Side-chain replacements in a nanobody directed at a Paenibacillus DUF4157 protein

A lone tryptophan, set on a strand between acidic and nonpolar patches of helix and loop, marks the site considered here on a DUF4157 domain-containing protein from Paenibacillus. The binder is a nanobody, and both chains are numbered sequentially, without an antibody scheme.

Target sequence: MQLREVKRLAEQAGVGLDGVKIKIIRDPEMLDVPFAGWANPNGKEIQLYPNAFINEEQLIKTLAHERTHIFQVRIYGHAADDSMLRLFEDGAYGIEDTFWDYFKKKGN

Starting nanobody: QVQLVESGGGLVQPRGSLRLSCAASGFTFSDALVSWYRQAPGKEREMVSTITGSGGTTNYSDSVKGRFTISRDNAKNTVYLHMNSLKPEDTAVYYCNAKFSFIEPWGQGTQVTVSS

Predicted structure:
Amino acid sequence: MQLREVKRLAEQAGVGLDGVKIKIIRDPEMLDVPFAGWANPNGKEIQLYPNAFINEEQLIKTLAHERTHIFQVRIYGHAADDSMLRLFEDGAYGIEDTFWDYFKKKGN
Amino acid sequence: QVQLVESGGGLVQPRGSLRLSCAASGFTFSDALVSWYRQAPGKEREMVSTITGSGGTTNYSDSVKGRFTISRDNAKNTVYLHMNSLKPEDTAVYYCNAKFSFIEPWGQGTQVTVSS
Repeated sequence: MQLREVKRLAEQAGVGLDGVKIKIIRDPEMLDVPFAGWANPNGKEIQLYPNAFINEEQLIKTLAHERTHIFQVRIYGHAADDSMLRLFEDGAYGIEDTFWDYFKKKGN
Repeated sequence: QVQLVESGGGLVQPRGSLRLSCAASGFTFSDALVSWYRQAPGKEREMVSTITGSGGTTNYSDSVKGRFTISRDNAKNTVYLHMNSLKPEDTAVYYCNAKFSFIEPWGQGTQVTVSS
């Protein structure tokens, strides 16, 4: 999938990417990583791994999840302990269905 | 509380071998993409090897392929770098790194020096 299309889908889902670079990891061997995306703690980059592209629902949920992490690190900083890690993950998982439902209503 | 600790560096003769260890606390390596990087004086940090959290997929830079092996022991929450056929060009500080969620912890590094 091309970066332009990823950005278009993000916009349709209501996922803002201002000041955030998207890096698509295209190495098929990275299908074996245990996650679909990663938010750089510098607050300026999202990496999408091959598992993000298995279907449209996964891509939308991954974009929303990692963008939430970008918001979290920008507001609270990138120093993490165990309790902050759990809290941030709960928040990012908690919004996934909302963004997917919005995307579906908007046109597919 | 999230921490990586490297060990096993030292002085070794050319063509020698060394095993580096990277132990994690505060998270489980099975959830992460784990990498070894190195940085020689005056050079930029470069990737050496990676291993996925499932332990199935390993990758190596061209400069170490065939000489270095990355492996993982899930029971000890530890990743290893087995370095064989060492060359003076391998002299560097070696860093362990993990990516997971929204963090990228680094260890403090362990010095490897290859000289006769």

Every structure and every verdict on binding comes from computation, and none from measurement. In the starting model, CDR3 runs alongside that tryptophan, target Trp38, and rests binder Phe102 against target His69, Val73, Leu85 and Phe88. Leu33 of CDR1 meets target Met30, Val33 and Phe35, while CDR2 hydrogen-bonds to target Asp32.

1. Gly53Asn, in CDR2, ranks lower than the starting design. Glycine only grazes target Pro34, whereas asparagine lies against it, and binder Ile103 takes over from Phe100 at target Leu85. The closer contact brings no benefit, perhaps because the loop favors a backbone shape that glycine adopts more easily.

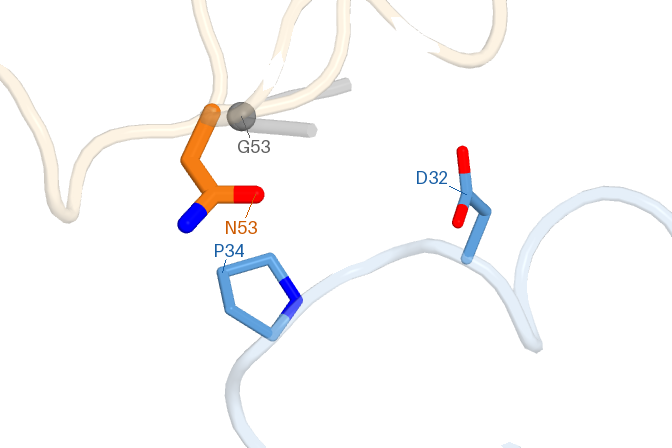
Gly53Asn is shown with target Asp32 and Pro34, the old side chain in gray, the new in orange and target residues in blue. Here and below, any dashes link polar atoms that lie close in one sampled model; the text follows the consensus of the predictions, so the two can differ.

2. With Glu104Asp in CDR3, predicted binding is essentially unchanged. The shorter acid still reaches target Trp38 and Pro41, so the extra methylene of glutamate appears to matter little. The starting design is retained.

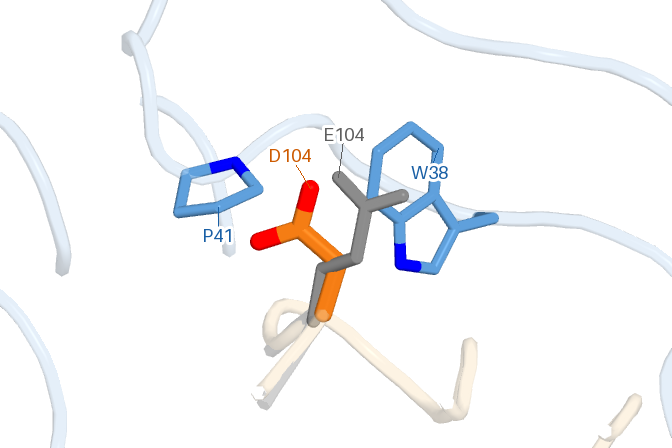
Glu104Asp is shown beside target Trp38 and Pro41.

3. The modelled interface deteriorates when Leu33Glu in CDR1 is combined with Phe102Leu in CDR3. Binder position 33 trades nonpolar contact with target Met30, Val33 and Phe35 for a hydrogen bond to target Tyr49. Binder Leu102 keeps target His69 and Phe88 but loses Val73 and Leu85. Either loss of hydrophobic packing could be responsible, and small gains elsewhere do not compensate.

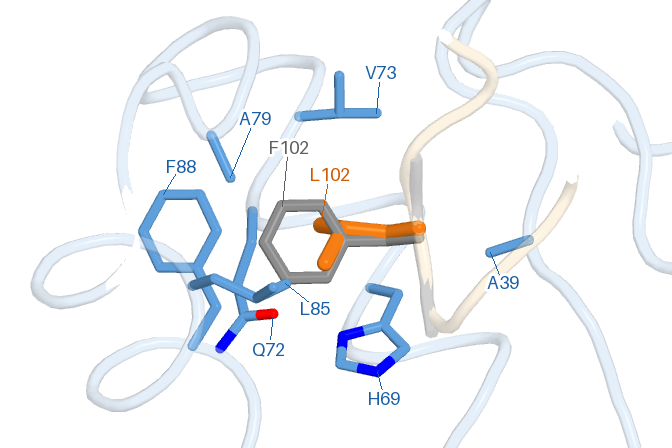
Phe102Leu appears among target His69, Val73, Leu85 and Phe88.

4. A candidate carrying Gly53Arg in CDR2 and Ser101Arg in CDR3 comes out far behind in the prediction. It cannot be placed reliably on the target, so its contacts are unknown. The original serine pairs its backbone with target Ala39 and hydrogen-bonds to target Glu89. Arginine may be too large there, at binder position 53, or at both, despite the acidic target residues nearby.

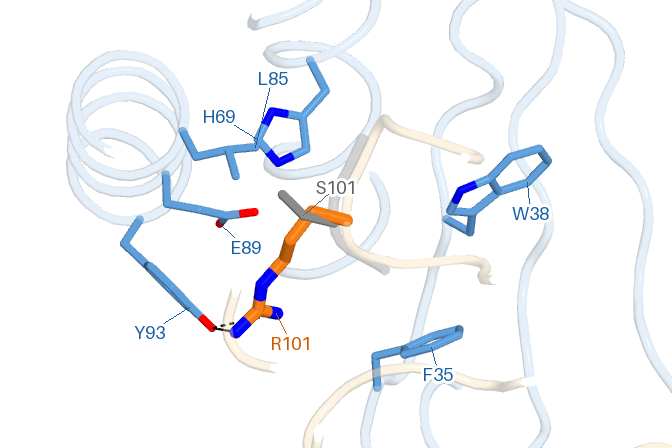
Ser101Arg is drawn with target Trp38, His69, Leu85 and Glu89.

5. Asp31Tyr in CDR1 and Thr58Ala in CDR2 together leave the ranking about level. Tyrosine, like aspartate, only skims target Pro34 and Phe35, and alanine gives up a marginal contact with target Glu29. Both positions seem peripheral, and neither replacement is kept.

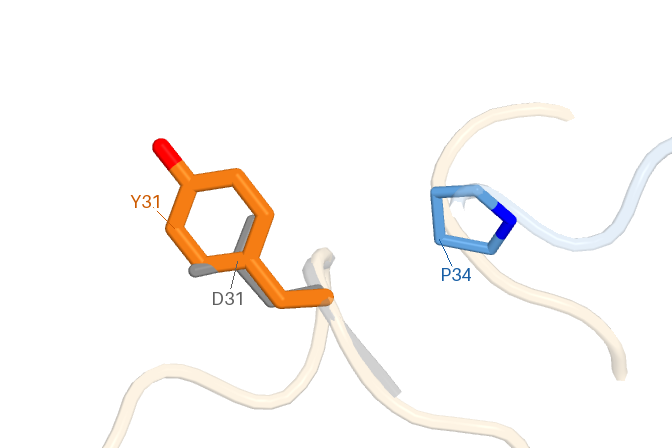
Asp31Tyr is shown near target Pro34.

6. Phe102Met, in CDR3, improves the modelled interface and gives the best design so far. Methionine preserves the ring's contacts with target His69, Val73, Leu85 and Phe88 and also reaches target Glu89. Binder Val2, in the framework, now meets target Ala80 and Asp81, and binder Ile103 meets target Leu85. A flexible, unbranched side chain may fit this largely nonpolar patch better than a rigid ring, letting other parts of the nanobody settle closer.

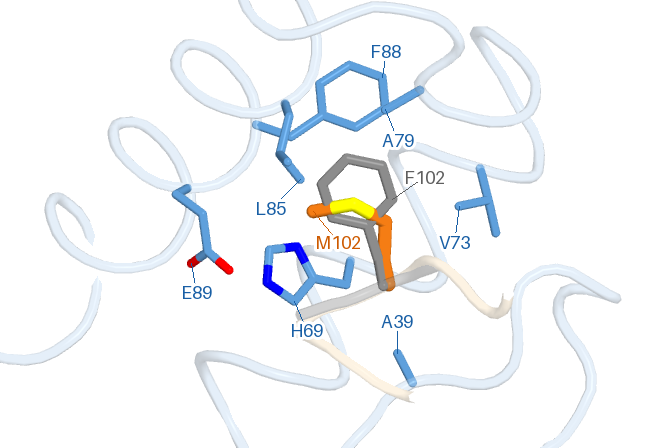
Phe102Met appears among target His69, Val73, Leu85, Phe88 and Glu89.

7. Adding Gly55Arg in CDR2 makes no appreciable difference to predicted binding, and it is set aside. Glycine has no persistent partner, while arginine leans on target Asp32, a plausible match of charges. A hydrogen bond from binder Asn59 to target Glu29 disappears, which may offset the gain.

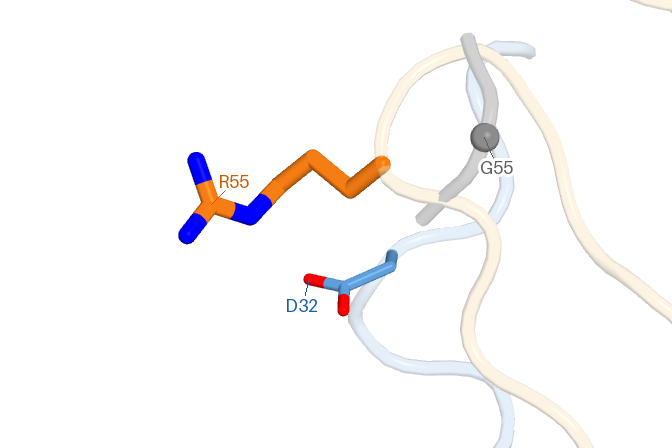
Gly55Arg is shown with target Asp32.

8. Gly26Ala, in CDR1, ranks alongside the best design so far and is not adopted. Glycine brushes target Asp82 and Leu85, whereas alanine makes firm contact with that aspartate. Binder Val2 gains target Leu85 as binder Phe100 loses it, and the bond from binder Asn59 to target Glu29 is again lost. The exchanges appear to balance.

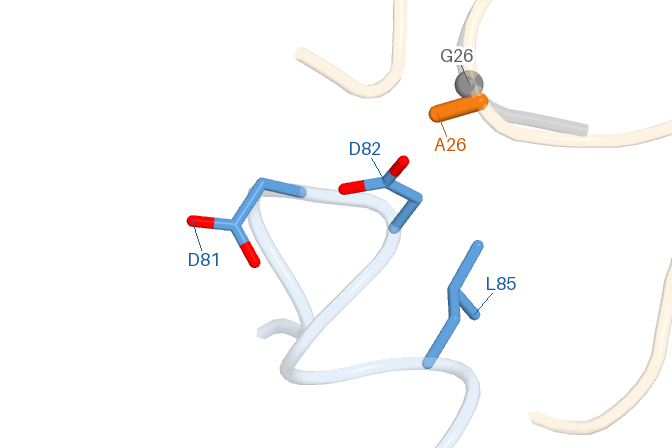
Gly26Ala is drawn beside target Asp81, Asp82 and Leu85.

9. Predicted binding is reduced by Gly56Lys in CDR2. Despite its positive charge, lysine engages target Asp32 no more than glycine does, and binder Asn59 loses its bond to target Glu29. That bond also vanishes in candidates that rank level, so the contacts do not explain the decline. The turn may simply prefer glycine.

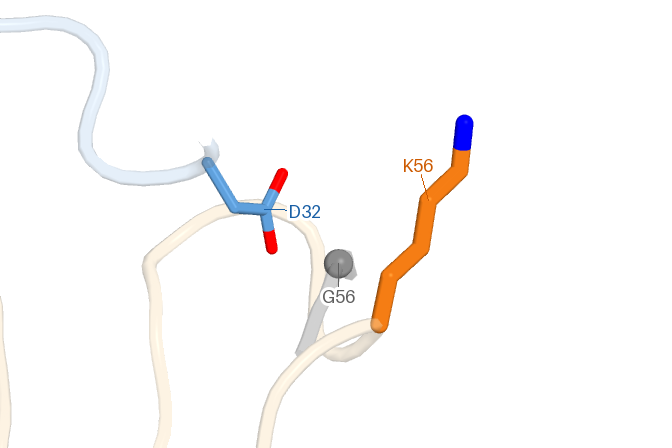
Gly56Lys is shown near target Asp32.

10. With Gly26Met and Ala32Leu, both in CDR1, the modelled interaction gets weaker. Methionine scarcely reaches target Asp82, and leucine loses alanine's light touch on target Pro34 and Phe35. Binder Phe27 and Leu33 pick up contacts, but binder Val2 loses its backbone hydrogen bond to target Ala80 and its packing against target Ala80 and Asp81. Added bulk at either position may displace the nanobody's N-terminus.

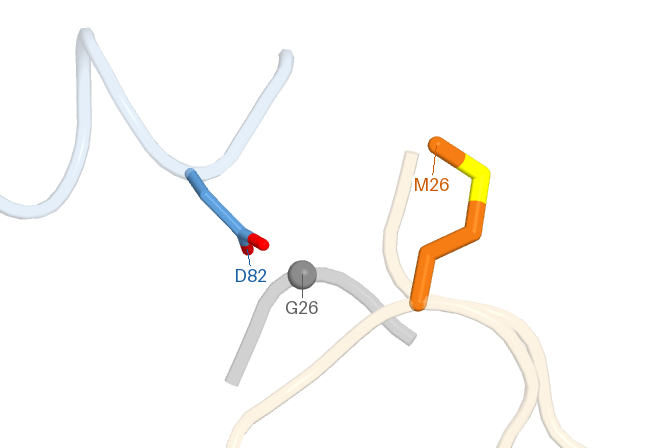
Gly26Met is drawn with target Asp82.

11. Gly26Ala and Gly55Arg together come out ahead in the prediction, and both are carried forward. Alanine again sits against target Asp82, but arginine now only grazes target Asp32. Binder Thr52 loses its hydrogen bond and packing with target Asp32, and binder Thr57 leaves target Glu29. Since neither replacement helps alone, the benefit seems to require the pair, although the contacts do not show why.

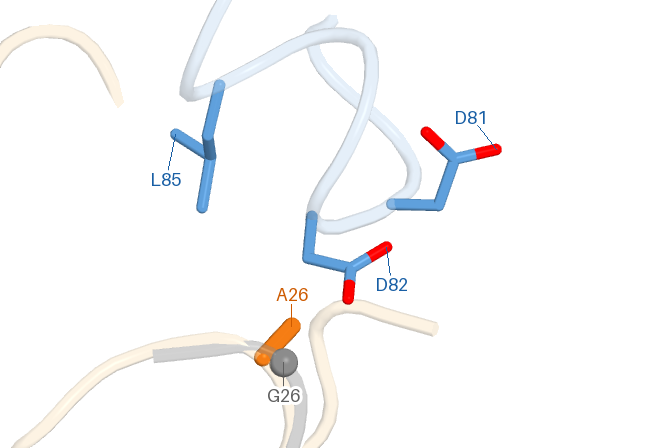
Gly26Ala appears with target Asp81, Asp82 and Leu85.

12. Ala32Lys in CDR1 with Phe100Tyr in CDR3 ranks far lower than the best design so far. Lysine finds no lasting partner, and tyrosine lies on target Leu85, whereas phenylalanine only skims target Trp38. Despite some new contacts elsewhere, binder Met102 loses target Leu85 and Glu89, and binder Ala26 loses target Asp82. Tyrosine may compete with the methionine for space, but its effect cannot be separated from that of lysine.

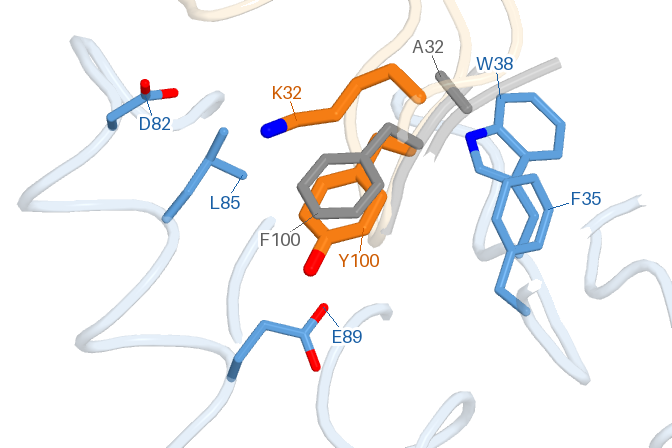
Phe100Tyr and Ala32Lys are shown with target Phe35, Trp38, Asp82, Leu85 and Glu89.

13. Thr52Met, in CDR2, strengthens the modelled interaction and joins the best design so far. Threonine at this stage contacts only target Val33, while methionine spans target Met30, Asp32 and Val33. The backbone of binder Gly53 now hydrogen-bonds to both the backbone and the side chain of target Asp32, and binder Ala26 reaches target Asp81. The longer nonpolar side chain appears to seat the loop more closely, outweighing lost contacts between binder Leu33 and target Met30 and between binder Met102 and target Glu89.

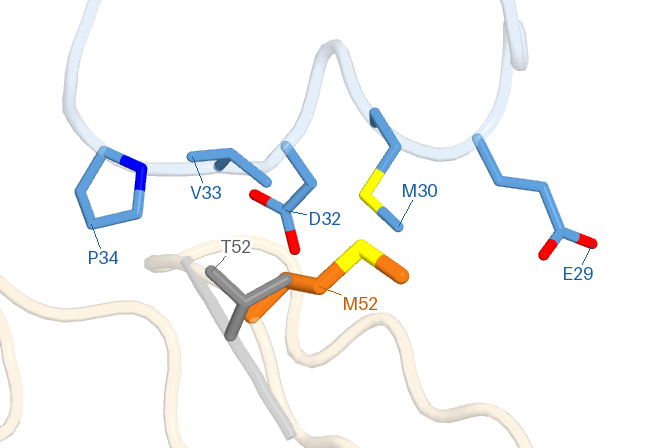
Thr52Met is drawn among target Glu29, Met30, Asp32, Val33 and Pro34.

14. When Gly53Asn is made in this new background, the modelled interface deteriorates sharply. Asparagine touches target Asp32 and bonds to its backbone, but glycine's main-chain hydrogen bonds are gone. So are those from the backbones of binder Ser54 and Arg55, and binder Met52 shifts from target Asp32 to Glu29. The penalty is probably larger than in the first candidate because there is now an organized network to disrupt.

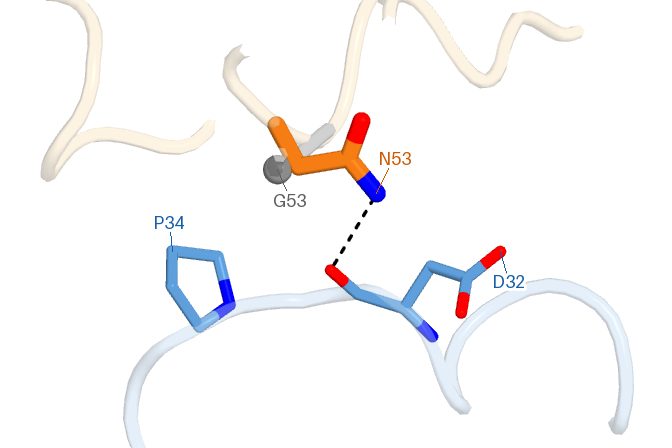
Gly53Asn is shown beside target Asp32 and Pro34.

15. Ala32Trp, in CDR1, falls behind in the prediction. A faint contact with target Pro34 and Phe35 gives way to a faint one with target Leu85. Binder Ala26 gains a backbone bond to target Asp82 and binder Phe27 moves onto target Ala80 and Asp81, while binder Val2 loses its bond to target Ala80 and its packing with target Asp81 and Leu85. The large ring seems to rearrange CDR1 at the expense of the N-terminus.

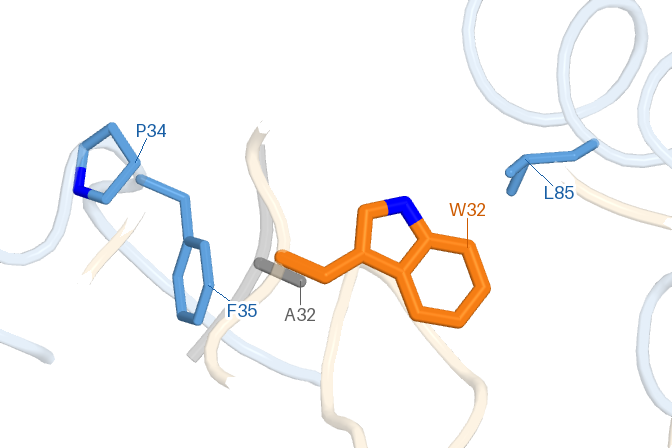
Ala32Trp appears with target Pro34, Phe35 and Leu85.

16. Gly53Asp, in CDR2, greatly reduces predicted binding. Aspartate makes only glancing contact with target Asp32 and Pro34, and the backbone hydrogen bonds from binder positions 53 to 55 to target Asp32 are lost. Binder Met52 again slides toward target Glu29. Charge repulsion may contribute, but neutral asparagine does similar damage, which suggests that losing glycine is the main cause.

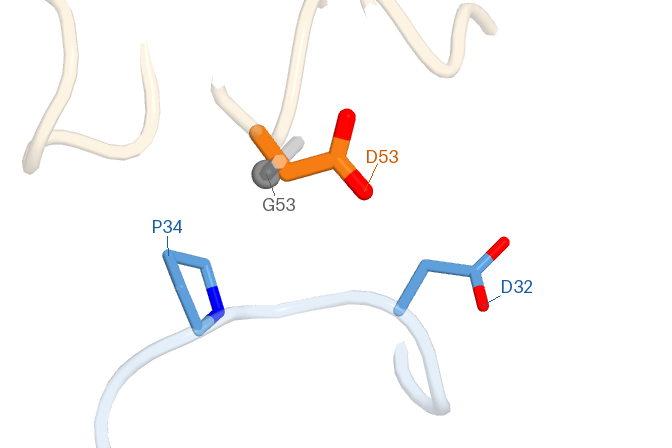
Gly53Asp is drawn with target Asp32 and Pro34.

The best design overall is candidate 13, which carries Gly26Ala, Thr52Met, Gly55Arg and Phe102Met. It ranks far higher than the starting nanobody, and its interface is predicted with confidence.

Final nanobody: QVQLVESGGGLVQPRGSLRLSCAASAFTFSDALVSWYRQAPGKEREMVSTIMGSRGTTNYSDSVKGRFTISRDNAKNTVYLHMNSLKPEDTAVYYCNAKFSMIEPWGQGTQVTVSS

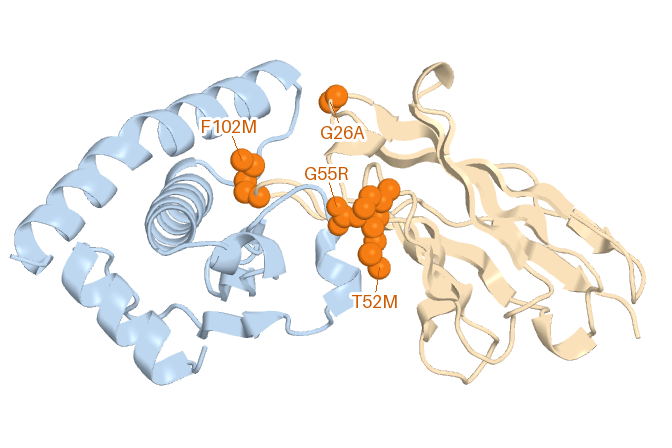
The whole final complex is shown with the target in pale blue, the binder in pale orange and the side chains that differ from the start as orange spheres.

The predictions favor a binder that wraps target Asp32 in backbone hydrogen bonds from CDR2 positions 53 to 57. That arrangement does best with glycine at 53 and 56 and with methionine at 52, reaching across target Met30 and Val33. Arginine at binder position 55 forms a salt bridge with target Asp32 in the final model, although its benefit is seen only together with alanine at binder position 26, beside target Asp81 and Asp82.

In CDR3, the models prefer flexible, nonpolar methionine at 102, against target His69, Val73, Leu85 and Phe88. They retain the small Ser101, bonded to target Ala39, His69 and Glu89, and place binder Lys99, Ile103 and either acidic residue at 104 along target Trp38. Nonpolar binder Leu33, on target Phe35 and Tyr49, and binder Val2, at target Ala80, complete the interface. The predictions argue against replacing binder Gly53, against lysine at 56, and against CDR1 bulk, especially at 32, that may dislodge Val2. Gly26Met, Leu33Glu, Phe100Tyr, Ser101Arg and Phe102Leu also warrant caution, though each appears only as half of an unfavorable pair.